The target is acetyl-CoA synthetase from Streptomyces.

Target sequence: MTPSSSPRGTTTATPSSGCVAGSATVTHSSGDASVESLCVRSGTTVTVVLEPRSQGSWPQPRSSNPMLALVASSVADGKGGLRVTVRAARIGAASVTWGPENAPLFTLRLSVAAYPVQ

Starting nanobody: QVQLQESGGGLVQPGSSLRLSCAASGFDFSSSYMHWVRQAPGKGPEWVSIIDGSDGDTNYATSVKGRFSISRDNPSKTLYLQMNSLRPEDSAVYYCARLLILAQDGGGYNFRFKYRGQGTQVTVSS

This is the structural model for those sequences.
């Protein structure tokens, strides 16, 4: 049943520092895993693209800690999708969740790490 | 069932052009971000380009900017990559892809596949 058993070959490279800096885009469809995790550096902007659902629109997201993971915007695309901008502002962990607390439709778990010193 | 099928690769001389196509099915193509990714022998995969489904915004890896052009035709569910001024270092298997994550980190790009096709071989050689 799961067509996405895993990417072939060596496409799943280990991240060099373990956390993304700069910017990231996370794309989610309702058939994907309901939880996704991403490690980012503080100051990173994460764009979450939620593709249209077959059963209604996406609800507005909720951050478990807006001081760490601020939902800066949440804009419907007019076709049932939602584009959400999250700013990773402080070191720590937070979740951004769509849907009811007891049965979320999607959860993005963000780990926010210090920007690497040079 | 998601399917992505690339075509249009071949053996060409430096300076030539090629147009790759990707036939897509099994998902809402017109609302999806689509990507091209390439992989040369002995190297890790390299992100090439993105096109947004909503407003058609595009972006490119620095190595191909100005030479490659991504486009889509939503009614036919087809993604394209126009490759001009081809160089030997463009030789690779080119994959049409959907990505779960695309991250711009320093001067590089990291990504995680959601789906990709079988690829089409492009070889640029004199």
């Amino acid at each position: 049943m799961t067509p996405s058993s895993s990417p072939r070959g060596t496409t799943t490279a280990t991240p060099s520092s373990g956390c993304v800096a700069g910017s990231a885009t996370v794309t989610h469809s309702s058939g994907d895993a309901s939880v996704e995790s991403l490690c980012v550096r503080s100051g990173t902007t994460v764009t979450v693209v939620l593709e249209p659902r077959s059963q209604g629109s996406w609800p507005q997201p909720r951050s478990s800690n807006p001081m760490l993971a601020l939902v800066a915007s949440s804009v419907a695309d007019g076709k049932g999708g939602l584009r959400v901008t999250v700013r990773a502002a402080r070191i720590g962990a937070a979740s951004v969740t769509w849907g009811p607390e007891n049965a979320p439709l999607f959860t993005l778990r963000l780990s926010v790490a210090a920007y690497p010193v040079q | 069932q998601v399917q992505l099928q690339e075509s249009g690769g071949g053996l060409v001389q430096p300076g030539s052009s090629l147009r790759l196509s990707c036939a897509a099915s099994g998902f809402d193509f017109s609302s999806s971000y689509m990507h091209w990714v390439r992989q040369a022998p002995g190297k890790g995969p390299e992100w090439v380009s993105i096109i947004d489904g909503s407003d058609g915004d595009t972006n490119y890896a620095t190595s191909v900017k100005g030479r490659f052009s991504i486009s889509r035709d939503n009614p036919s569910k087809t993604l394209y990559l126009q490759m001009n001024s081809l160089r030997p270092e463009d030789s690779a298997v080119y994959y049409c892809a959907r990505l779960l994550i695309l991250a711009q980190d320093g001067g590089g790009y990291n990504f995680r596949f959601k789906y990709r096709g079988q690829g089409t071989q492009v070889t640029v050689s004199s």

Every structure and outcome here comes from a computer prediction, with nothing measured in a lab.

## Round 1: Ala103His

We begin in the binder's CDR3 loop with Ala103His, numbering sequentially along each chain. The alanine rests against the target's Val20 and Ala24, where a loop meets a strand. Predicted binding is far weaker. Histidine reaches the same partners, but the binder shifts, suggesting that the ring is awkward to accommodate.

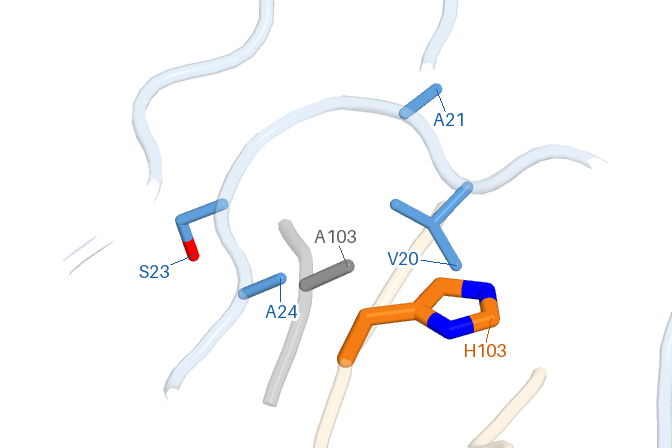
Ala103His near target Val20 and Ala24, with the old side chain gray, the new one orange and target residues blue. Dashes in these pictures mark polar contacts in a single prediction; the text goes by what most predictions agree on, which may be fewer bonds.

## Round 2: Gln104Ile

Next door is Gln104Ile. The glutamine's backbone hydrogen-bonds to that of target Ser23. The calculation disfavors this mutation. The bond survives in an altered pose, and binder Arg112 gains contact with target Thr10. Perhaps a branched, nonpolar side chain suits this spot less than a flexible, polar one.

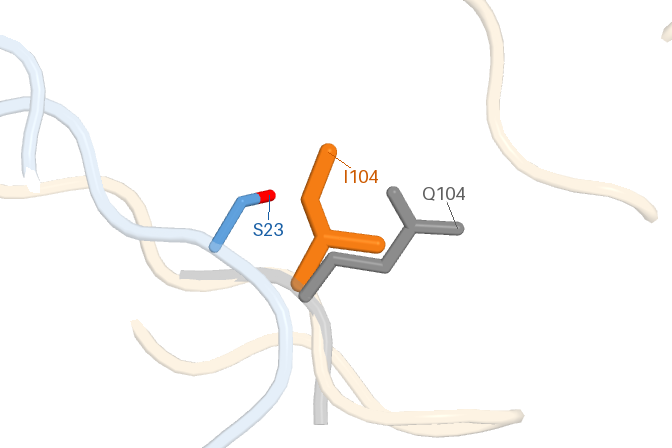
Gln104Ile beside target Ser23.

## Round 3: Ala103Tyr

With Ala103Tyr, we return to the alanine against target Val20 and Ala24. Predicted affinity decreases. Tyrosine keeps both contacts while the pose moves. Both rings lose to alanine, so space may be limited, though size cannot be everything: the larger tyrosine costs less than histidine.

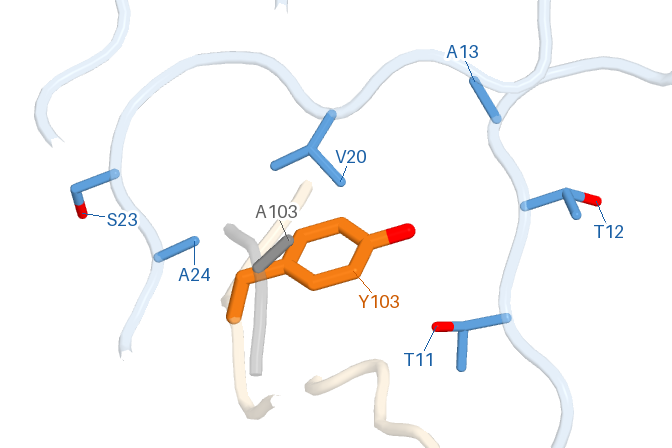
Ala103Tyr with target Val20, Ser23 and Ala24.

## Round 4: Arg112Pro

Arg112Pro replaces a CDR3 arginine that forms a salt bridge with target Glu36. The variant is predicted to bind far worse, and it cannot be placed reliably on the target. Proline removes the positive charge and constrains the backbone, and either could be responsible.

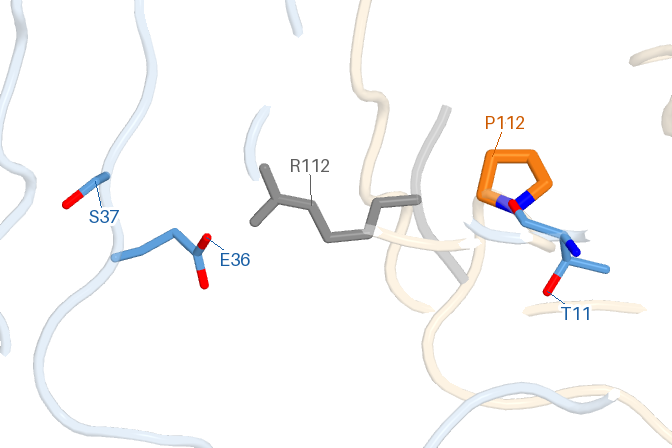
Arg112Pro laid onto the earlier design's pose, near target Glu36 and Ser37.

## Round 5: Leu100Ile

Now consider Leu100Ile, where CDR3 pairs backbone to backbone with target Thr27. Predicted binding is weaker. The hydrogen bond remains, but the binder repositions. Isoleucine branches closer to the backbone than leucine, which may disturb the fit along the target's strand.

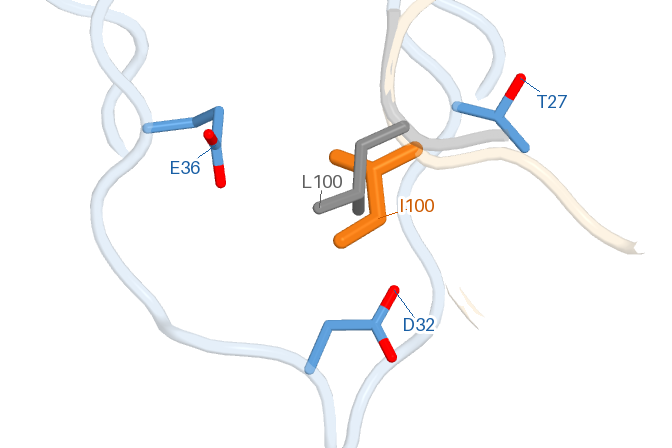
Leu100Ile with target Thr27, Asp32 and Glu36.

## Round 6: Tyr33Ile

Over in CDR1, Tyr33Ile changes a residue that leans on target Val49 and hydrogen-bonds to target Arg83. Predicted affinity increases, and this becomes the working design. Isoleucine keeps the Val49 contact and loses the Arg83 bond, while a backbone hydrogen bond to target Glu51 appears. The smaller hydrophobic side chain may let the binder settle more comfortably.

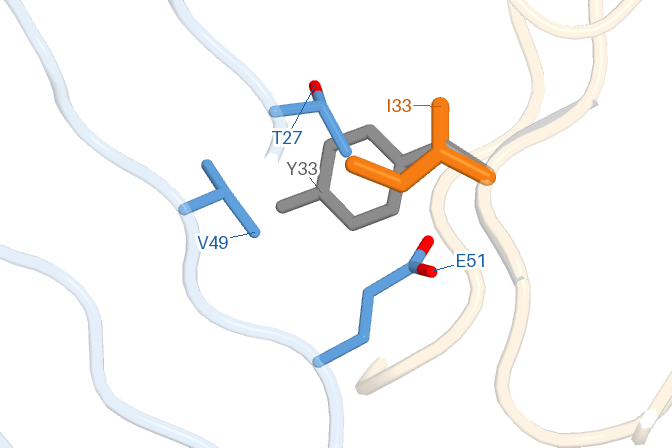
Tyr33Ile near target Val49 and Glu51, with the old binder laid onto the new pose.

## Round 7: Asp105Trp

Carrying Ile33 forward, we come to Asp105Trp in CDR3. The aspartate now only grazes target Cys19 and Ala21. This variant is predicted to bind worse. Tryptophan lies against target Ser16 instead, and making room for its bulk may pull the binder out of position.

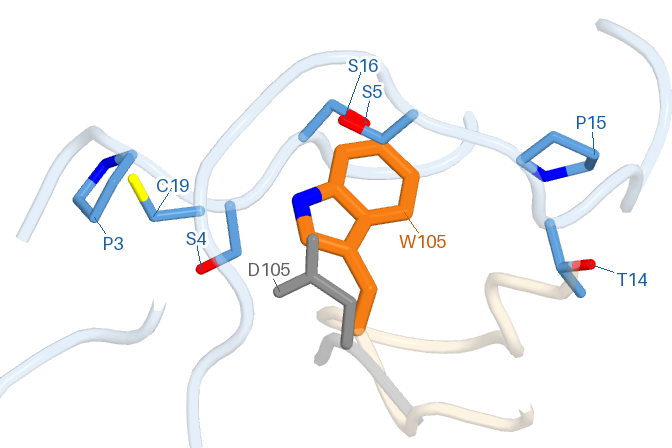
Asp105Trp among target Pro15, Ser16 and Cys19.

## Round 8: Asn59Trp

Asn59Trp alters a CDR2 residue with no consistent target contact. The calculation strongly disfavors it. Tryptophan finds no lasting partner either, and although the pose changes, the contacts do not explain the loss.

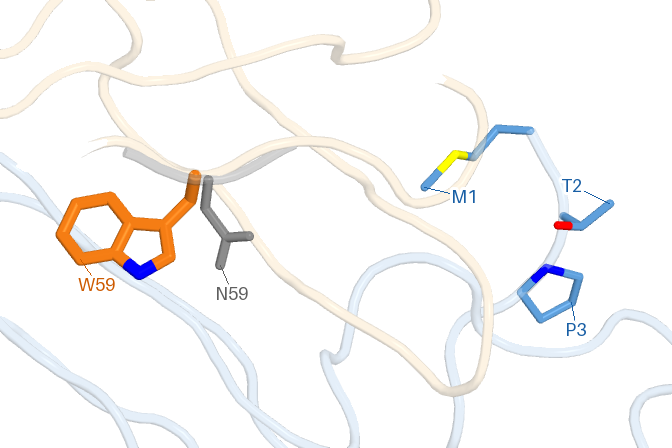
Asn59Trp with target Met1, Thr2 and Pro3.

## Round 9: Gly107Ile

Gly107Ile adds a side chain at a CDR3 position that has no regular partner on the target. Predicted binding is essentially unchanged, so the working design keeps glycine. Isoleucine brushes target Arg8 in a shifted pose, probably too lightly to matter.

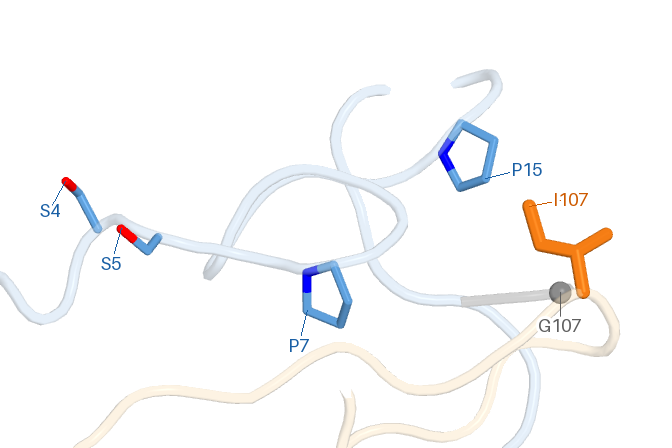
Gly107Ile near target Ser5, Pro7 and Pro15.

## Round 10: Gly108Arg

The neighboring glycine also lacks a regular target partner, and here the mutation is Gly108Arg. Predicted binding is stronger, and Arg108 joins the working design. The pose holds, and arginine only just reaches target Thr14. So faint a contact hardly explains the gain; replacing glycine might instead restrain the loop.

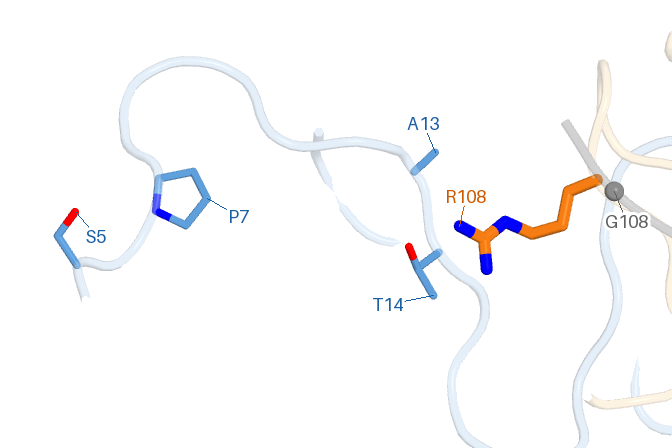
Gly108Arg near target Ala13 and Thr14.

## Round 11: Asn110Glu

Asn110Glu puts a negative charge on a CDR3 residue that skims target Val20. Predicted affinity stays about level, and asparagine is retained. The binder moves and glutamate sits more fully against Val20, but placing a charge beside a nonpolar group may offset the extra packing.

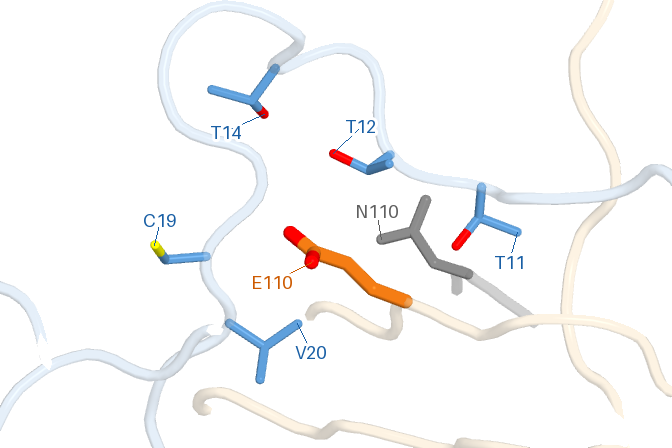
Asn110Glu with target Thr14, Cys19 and Val20.

## Round 12: Ser54Thr

In CDR2, Ser54Thr adds a methyl group to a residue in light contact with target Lys79. The calculation has no real preference, so serine stays. As the pose adjusts, threonine nestles against target Asp77 and hydrogen-bonds to it. That bond may simply replace one with water.

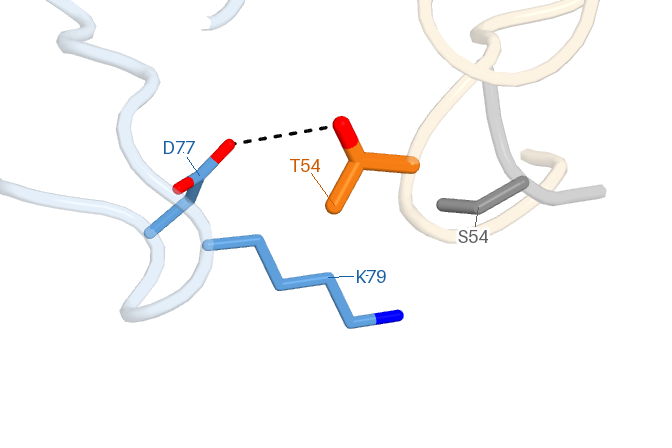
Ser54Thr beside target Asp77 and Lys79.

## Round 13: Phe113Leu

Phe113Leu trims a CDR3 side chain that makes no sustained contact with the target. The variant is predicted to bind better, and Leu113 is carried forward. Leucine makes no such contact either, so the effect is presumably indirect. The pose changes, possibly because the loop sits differently between the binder's salt-bridging Arg112 and Lys114.

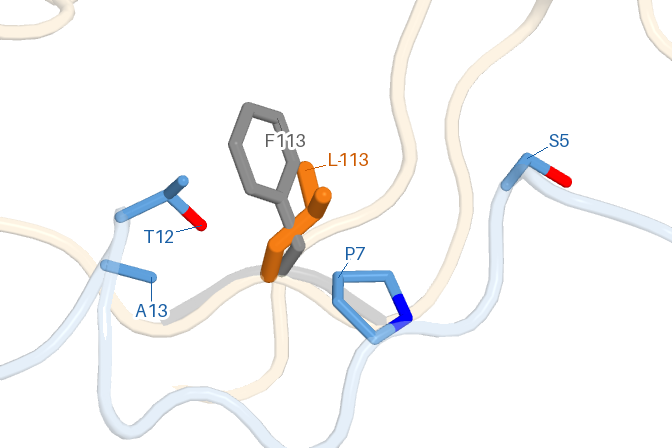
Phe113Leu with target Pro7, Thr12 and Ala13, the old binder laid onto the new pose.

## Round 14: Leu99Phe

Leu99Phe makes the opposite swap near the start of CDR3, where leucine lightly touches target Thr27. Predicted affinity decreases sharply. Phenylalanine has the same marginal contact, which leaves the drop unexplained. Its ring might crowd the binder's own structure and cause the accompanying shift in pose.

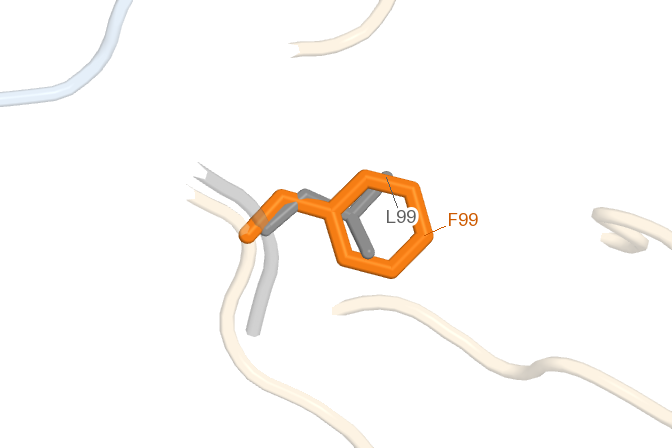
Leu99Phe, with no target residue close enough to draw.

## Round 15: Lys114Glu

Lys114Glu reverses the charge of a CDR3 lysine that lies against target Asp32 and forms a salt bridge with it. Predicted binding is much weaker, and no trustworthy arrangement of the complex emerges. The likely reason is that an attraction becomes a repulsion between two acids.

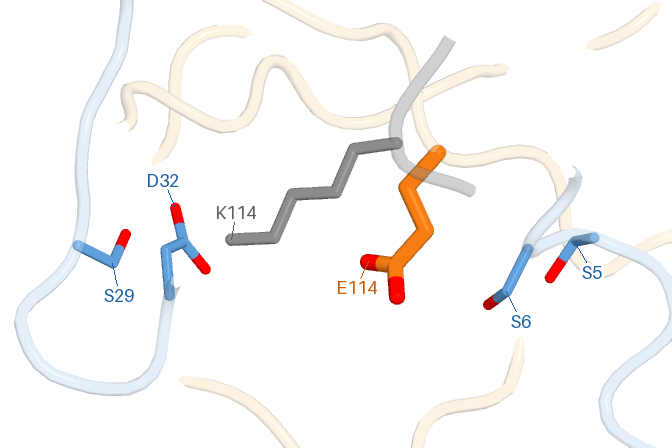
Lys114Glu laid onto the earlier design's pose, near target Ser29 and Asp32.

## Round 16: Lys114Met

Lys114Met replaces that same partner of target Asp32 with a neutral chain of similar shape. It is heavily disfavored by the calculation. Methionine still meets Asp32 in a shifted pose, but cannot form the salt bridge. Together, the two substitutions suggest that this position needs its positive charge.

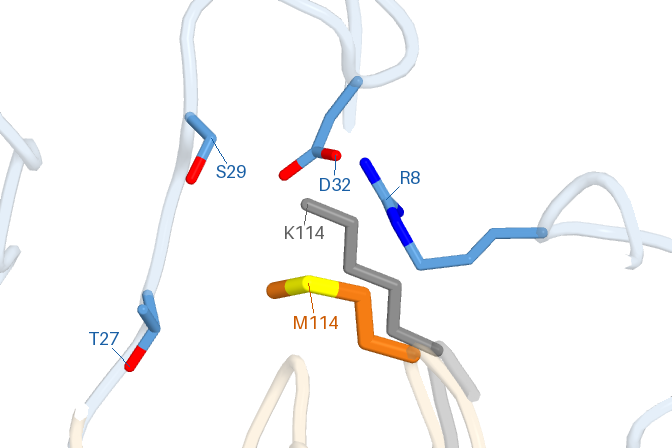
Lys114Met with target Thr27, Ser29 and Asp32.

## What this target wants

The best design in the series is Tyr33Ile+Gly108Arg+Phe113Leu. It is predicted to bind far better than the start, and its interface is modelled with confidence.

Final sequence: QVQLQESGGGLVQPGSSLRLSCAASGFDFSSSIMHWVRQAPGKGPEWVSIIDGSDGDTNYATSVKGRFSISRDNPSKTLYLQMNSLRPEDSAVYYCARLLILAQDGGRYNFRLKYRGQGTQVTVSS

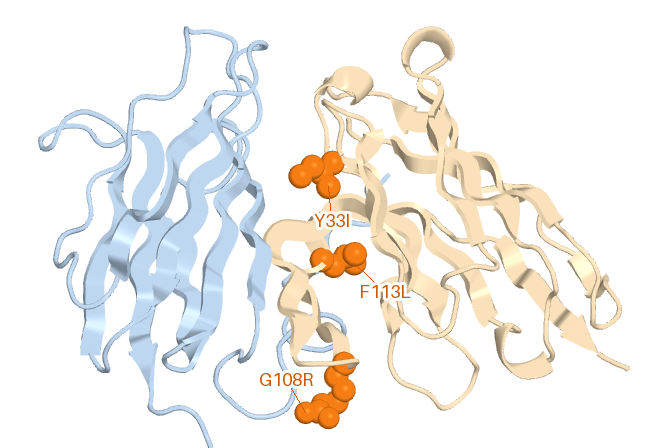
The whole final complex, with the target pale blue, the binder pale orange and side chains that differ from the start as orange spheres.

The predictions favor a CDR3 that runs along the target's strand, pairing the backbones of binder Leu100, Leu102 and Gln104 with target Thr27, Thr25 and Ser23. Between them, binder Ile101 covers target Leu38, and the small Ala103 fits against target Val20.

Around that strand, the favored design matches charges: binder Arg98, Arg112 and Lys114 meet target Glu51, Glu36 and Asp32, while binder Asp52 meets target Arg83. The evidence that charge matters is clearest at Lys114. Elsewhere in the binder, the calculation prefers a compact hydrophobic isoleucine at 33, against target Val49, along with arginine at 108 and leucine at 113, both probably acting indirectly.

The predictions argue against rings at binder positions 59, 99, 103 and 105, isoleucine at 100 or 104, proline at 112, and an acidic or neutral residue at 114. They favor preserving the strand's fit and its salt bridges over simply adding contacts.